The starting design is a 66-residue minibinder that rests its second and third helices against a largely helical surface of its target, sigma-70 region 2 from Paenibacillus.

Target sequence: MNGTTALHDTVSLLRGVEHYCFQVAYYLLGNDLDAAEAGKHALLALARDRRFLNGGEDERKRLAKSAAIACAMKRAGAETATQKSG

Starting binder: NSLKKASPKERAKAKKEFSKKLGEIAEKAKKSGSPNAELILDIIPDMLENFDKDPDAAIRAMERML

Predicted starting complex, target first:
């Protein structure tokens, strides 16, 4: 059965870009909590992206950067000043 | 008042201003010796692409950058 192997490969690929996604999101959002959430959403998007799963290393990093930026910008754009400076 | 409803000329002008402000942020980081200066330069093309998709979100995100 190839299902378990495909899942393991996906997790390994995601781990390879996890820190990079967090770094990009952190720069854009300026705090750990927002960056962790945006980074998590970026990884979830990459897990479903056939180009990420089937691409080479350069394409995976480019897609990871793009996903992290998109998720961080979406999170910043959706929040208007909701936190009371917590 | 959303840029989603703006004319193509208005969106292009807003995108140029967005790009200019990103360049200023990168230059400020470079002058302060921030290790983030190279990251900012590397992400500018992707931020411009996201501006095309949702300019209001892109601007809000840029305004939150420090």
């Amino acid at each position: 059965m190839n299902g378990t192997t495909a899942l393991h490969d996906t997790v390994s690929l995601l781990r390879g870009v996890e820190h990079y996604c967090f770094q990009v999101a952190y720069y854009l959002l300026g705090n750990d909590l927002d960056a962790a959430e945006a980074g998590k959403h970026a990884l979830l998007a990459l897990a479903r992206d056939r180009r990420f799963l089937n691409g080479g290393e350069d394409e995976r990093k480019r897609l990871a950067k793009s996903a992290a930026i998109a998720c961080a910008m979406k999170r910043a754009g959706a929040e208007t000043a909701t936190q009371k400076s917590g | 008042n959303s840029l989603k409803k703006a004319s193509p000329k208005e969106r292009a002008k807003a995108k140029k201003e967005f790009s200019k402000k990103l360049g200023e942020i990168a230059e400020k980081a470079k002058k302060s010796g921030s290790p983030n200066a190279e990251l900012i330069l590397d992400i500018i093309p992707d931020m411009l692409e996201n501006f095309d998709k949702d300019p209001d979100a892109a601007i809000r995100a840029m305004e939150r950058m420090l």

The binder's L39, I40, I43, M47, A61 and M65 cover a hydrophobic patch made of the target's V24, Y27, L28, I69 and M73. Around it, binder D42 and D46 form salt bridges with target K65, while binder R64 pairs with target D34 and E79. All structures and outcomes here are computed, so real binding may differ.

## Four changes on two helices

Does combining N36M, I40M, D46S and R60D reduce affinity? Yes, predicted affinity falls. The original residues touch target Y27, K65 and T80, among others, and the variant has no reliable placement. Losing the salt bridge from binder D46 may contribute, but the effects can't be separated.

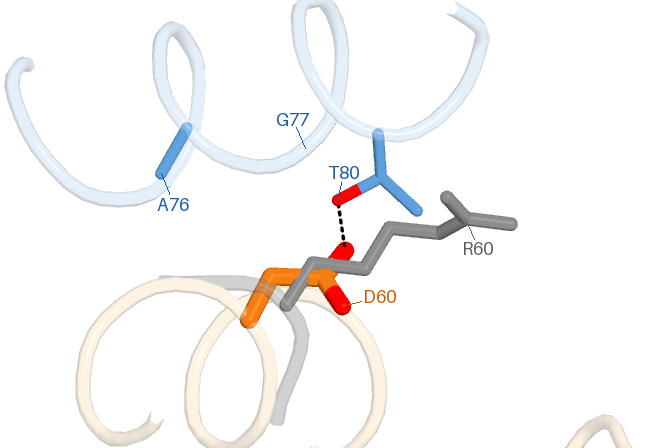
R60D, with the old side chain in gray, the new in orange, and target A76, G77 and T80 in blue. Dashes in these pictures mark polar contacts in a single prediction; the text counts only contacts that most of the models share.

## Around the second helix

Does binding get worse or better with N36S, L39M, D42A and A58E? Far worse, the prediction says. Alanine cannot keep binder D42's salt bridge to target K65, and A58E puts a charge near the hydrophobic target M73. Either could explain why no convincing complex emerges.

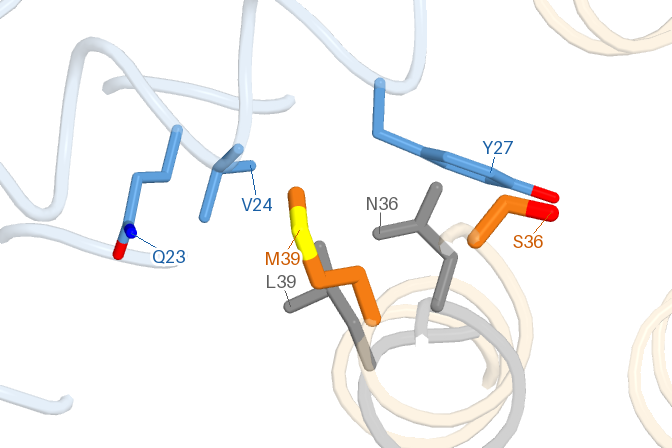
L39M and N36S, laid onto the earlier pose, near target Q23, V24 and Y27.

## A loop aspartate

Would you keep D54S or drop it? Drop it; modelled binding suffers. The aspartate has no lasting contact with the target, yet with serine the docking becomes uncertain. The contacts don't explain this.

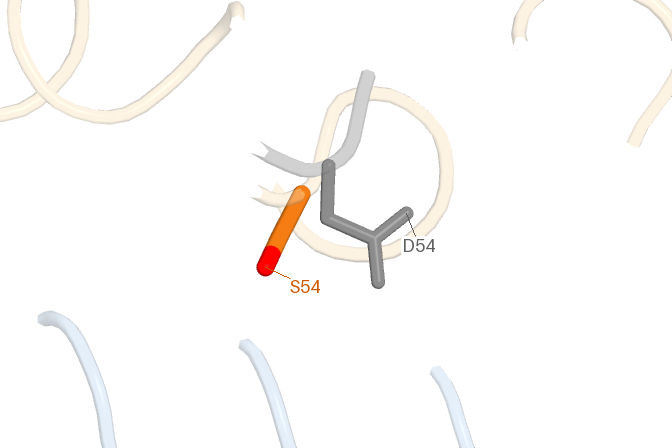
D54S, with no target residue close enough to draw.

## Leucine at position 50

Does N50L bind less or more avidly than the current lead, still the starting design? About equally, by prediction, so it is set aside. Asparagine touches target A70 and M73, whereas leucine keeps only M73. The binder also shifts, gaining contacts such as a salt bridge to target K61 while losing others, perhaps an even trade.

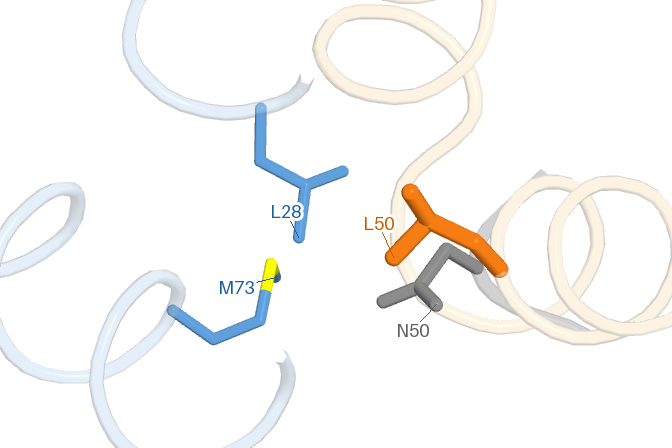
N50L near target L28 and M73, with the old binder laid onto the new pose.

## Rearranging charges

Do E24K, N36E, K53E and A57L together reduce affinity? Yes, computed affinity drops. Binder E24 and K53 have no consistent target partners, N36 leans on target Y27, and binder A57 grazes target M73 and G77. The variant's placement is too uncertain to identify a culprit.

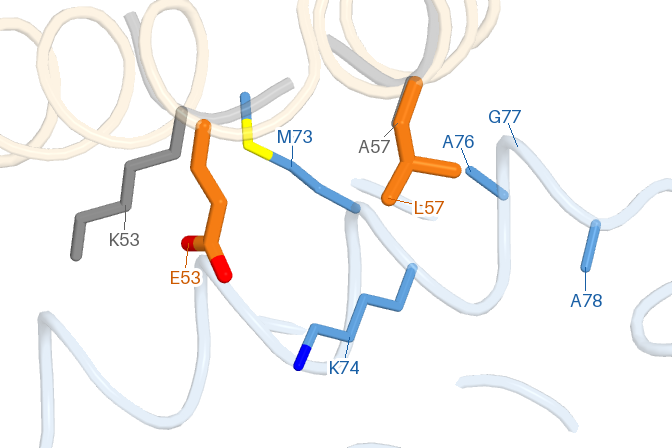
A57L and K53E beside target M73, K74, A76 and G77.

## Reversing position 64

Is binding worse or better with R64E? Worse, most likely, as the model no longer finds a dependable pose. Arginine pairs with target D34 and E79, and glutamate would probably repel both acidic side chains.

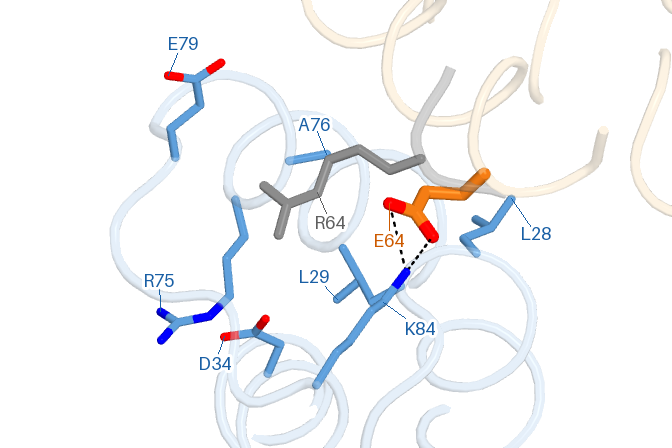
R64E among target L28, L29, D34 and E79.

## An isomer at position 43

Is I43L one to keep or drop? Either way; predicted binding hardly shifts, and the current lead stays. Leucine retains isoleucine's packing against target K65 and I69 and also reaches V24, with no evident gain.

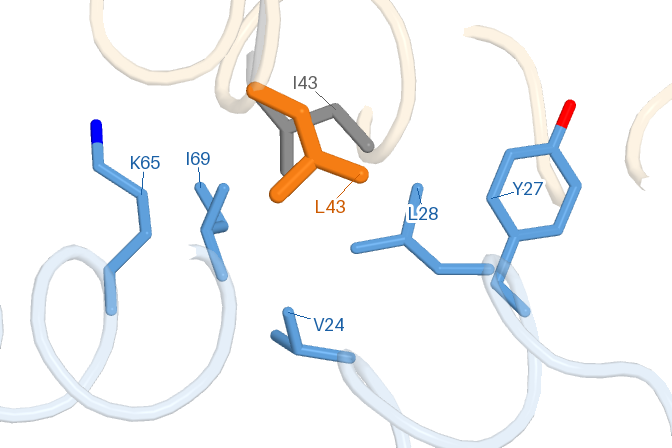
I43L facing target V24, Y27, L28, K65 and I69.

## Near the N-terminus

Does S7T bind less or more avidly than the current lead? About equally, in the model. Neither serine nor threonine engages the target from this loop, and serine stays.

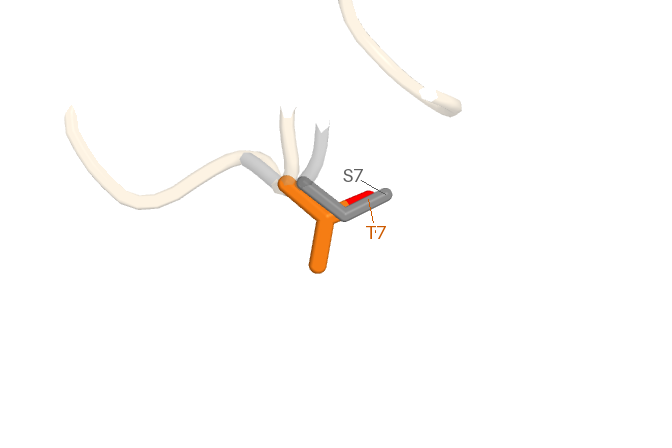
S7T, with the old binder laid onto the new pose and no target residue nearby.

## A ring at position 60

Does R60Y reduce affinity? Yes, affinity is predicted to decrease. Arginine lies against target G77 and T80, while the tyrosine variant has no trustworthy pose. A flexible, positive side chain may better suit the neighborhood of target E79.

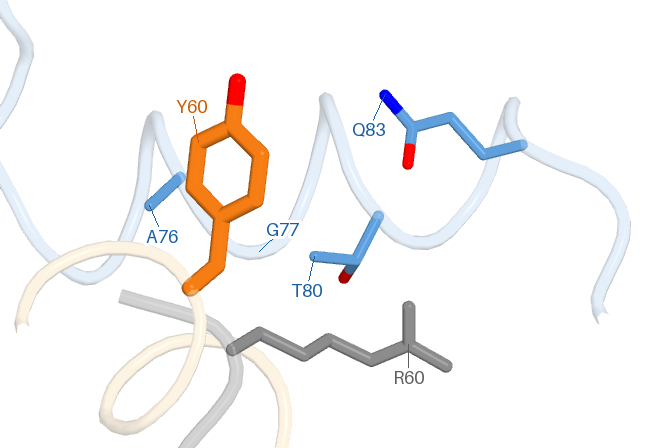
R60Y near target A76, G77, T80 and Q83.

## An acid at position 36

Does binding get worse or better with N36E alone? Worse, according to the prediction. Asparagine rests on target Y27, and glutamate leaves the binding mode unresolved. A negative charge may be unwelcome beside that aromatic ring.

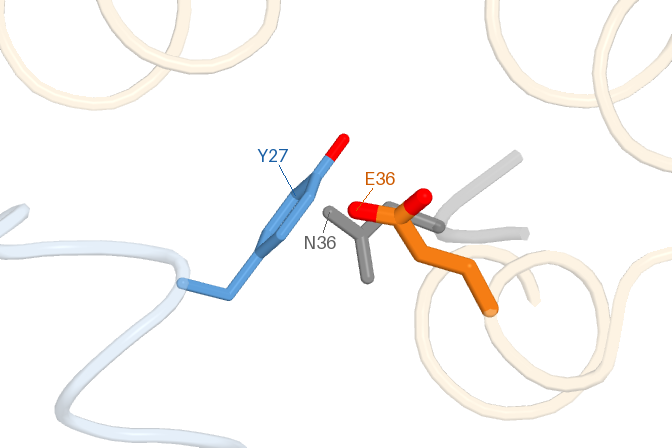
N36E beside target Y27.

## Changes across the fold

Would you keep or drop the combination of F18Y, I43L, D54S and A61V? Keep it; predicted binding improves, making it the current lead. Binder V61 adds target L28 to alanine's contact with M73, and binder L43 again reaches target V24. Binder positions 18 and 54 remain peripheral, and R64 loses its bridge to target D34.

Fuller coverage of the hydrophobic patch is a plausible reason. Since I43L alone is neutral and D54S alone unfavorable, A61V is a tempting explanation, but no variant isolates it.

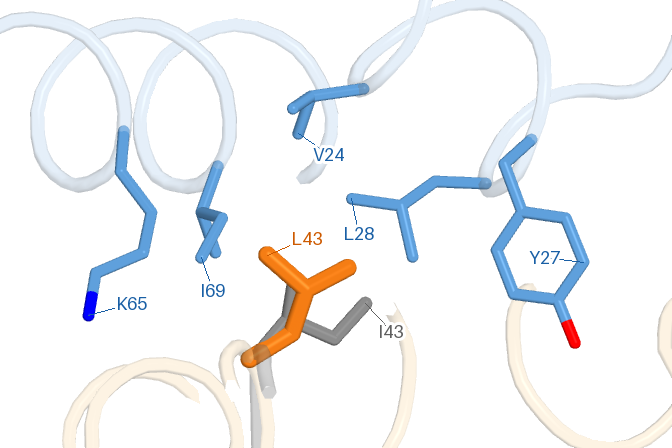
I43L in the combined variant, with target V24, Y27, L28, K65 and I69.

## Glycine at position 57

Does A57G bind less or more avidly than the current lead? More avidly, the model predicts, and it carries forward. Alanine sits against target A76, which glycine only brushes. Binder N50, S54 and R60 gain contacts with target A70, M73 and A76, respectively, although binder M47 leaves target L28. Removing the methyl group may let the helices settle closer.

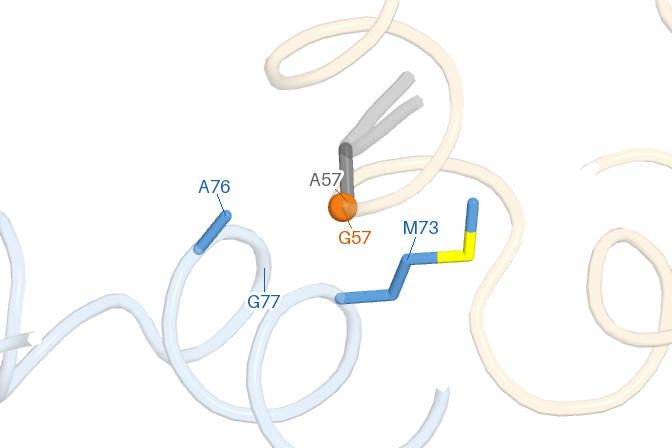
A57G opposite target M73, A76 and G77.

## Along the binding face

Do L43V, N50T, D56S and R60H reduce affinity? Yes, predicted affinity falls sharply. Leucine spans target Y27, K65 and I69, but the shorter valine reaches only I69. Threonine trades target A70 for M73, serine loses a faint touch on target G77, and histidine merely skims target A76. Thinner packing overall is the likely cost.

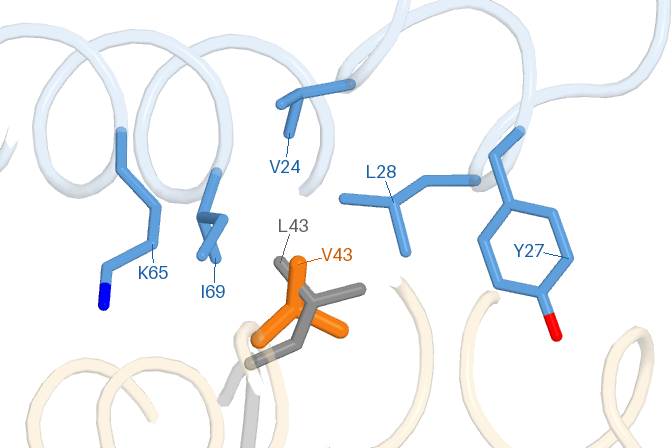
L43V near target V24, Y27, L28, K65 and I69.

## Size and charge together

Is binding worse or better with D42G, M47Y, G57I and M65D? Much worse, by prediction, with no credible pose. The substitutions remove a salt bridge to target K65, replace the methionines lying on target M73 and Y27, and add bulk at binder position 57. Any of these could matter.

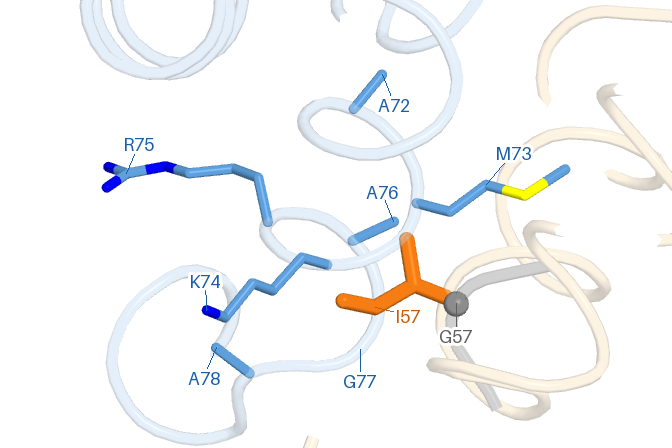
G57I, laid onto the earlier pose, beside target M73, A76 and G77.

## Position 50 in a new setting

Would you keep N50L or drop it this time? Keep it; computed binding improves, and it becomes the current lead. Leucine preserves asparagine's contact with target A70 and adds I69, though binder D46 loses a hydrogen bond to target S66. The intervening substitutions may position leucine to reach nonpolar surface that it misses in the starting design.

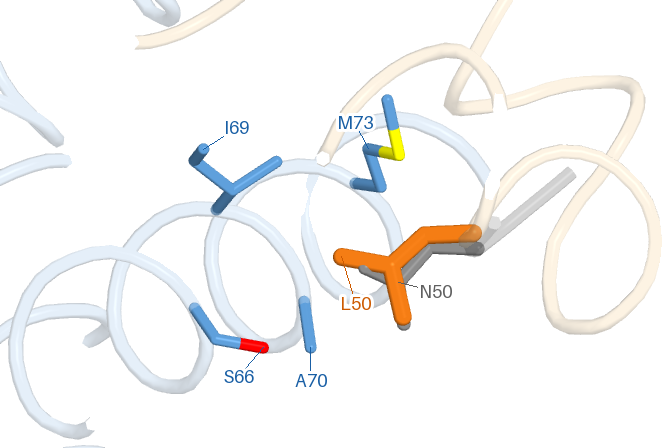
N50L against target S66, I69, A70 and M73.

## Three reversions and a serine

Does the variant with Y18F, L43I, L50S and V61A bind less or more avidly? Far less avidly, in the prediction. Binder position 43 loses target L28, position 61 loses target M73, and serine scarcely reaches target I69 and A70. Binder R60 also gives up its salt bridge to target E79. Reduced hydrophobic coverage probably contributes.

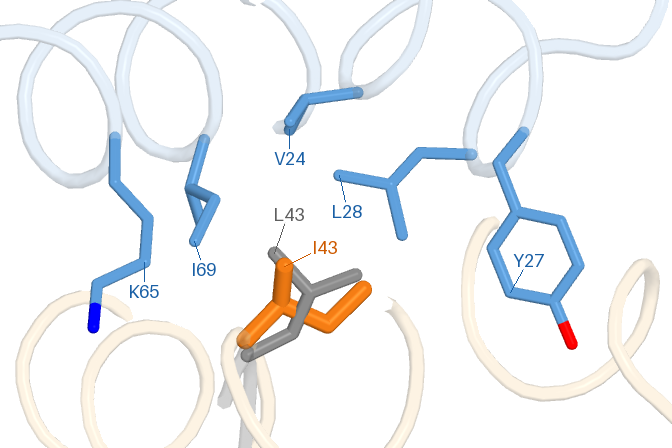
L43I beside target V24, Y27, L28, K65 and I69.

## What this target wants

The best design carries F18Y, I43L, N50L, D54S, A57G and A61V. It has a confidently modelled interface and is predicted to bind far better than the start.

Final binder: NSLKKASPKERAKAKKEYSKKLGEIAEKAKKSGSPNAELILDLIPDMLELFDKSPDGAIRVMERML

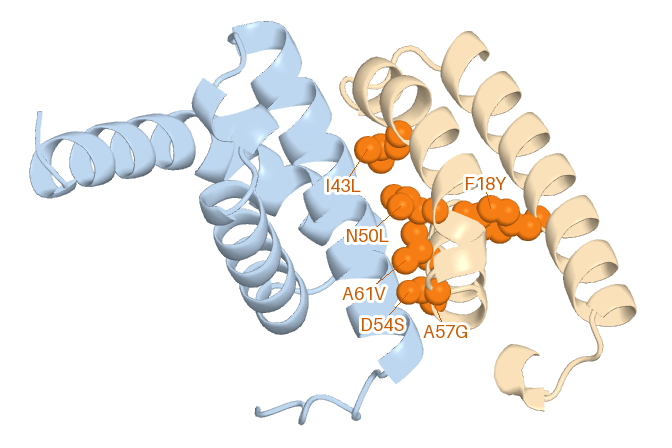
The final complex, with the target in pale blue, the binder in pale orange and the changed side chains as orange spheres.

The predictions favor a continuous hydrophobic face. Leucine at binder position 43 spans target V24, Y27, L28, K65 and I69, leucine at 50 covers target I69 and A70, and valine at 61 meets target L28 and M73. Binder L39, I40 and M65 surround target Y27, while binder M47, S54 and A58 gather around target M73. At position 57, glycine is preferred to alanine.

At the rim, they favor aspartate at binder 42, near target K65, and arginines at binder 60 and 64. R60 pairs with target E79, and R64 hydrogen-bonds to the backbone of target L28 and L29.

They disfavor glutamate at binder 36 or 64, tyrosine at 60, and combinations that shrink the central hydrophobic side chains or make them polar. Context matters too: N50L helps only after other substitutions are in place, and D54S, unfavorable alone, is part of the best design.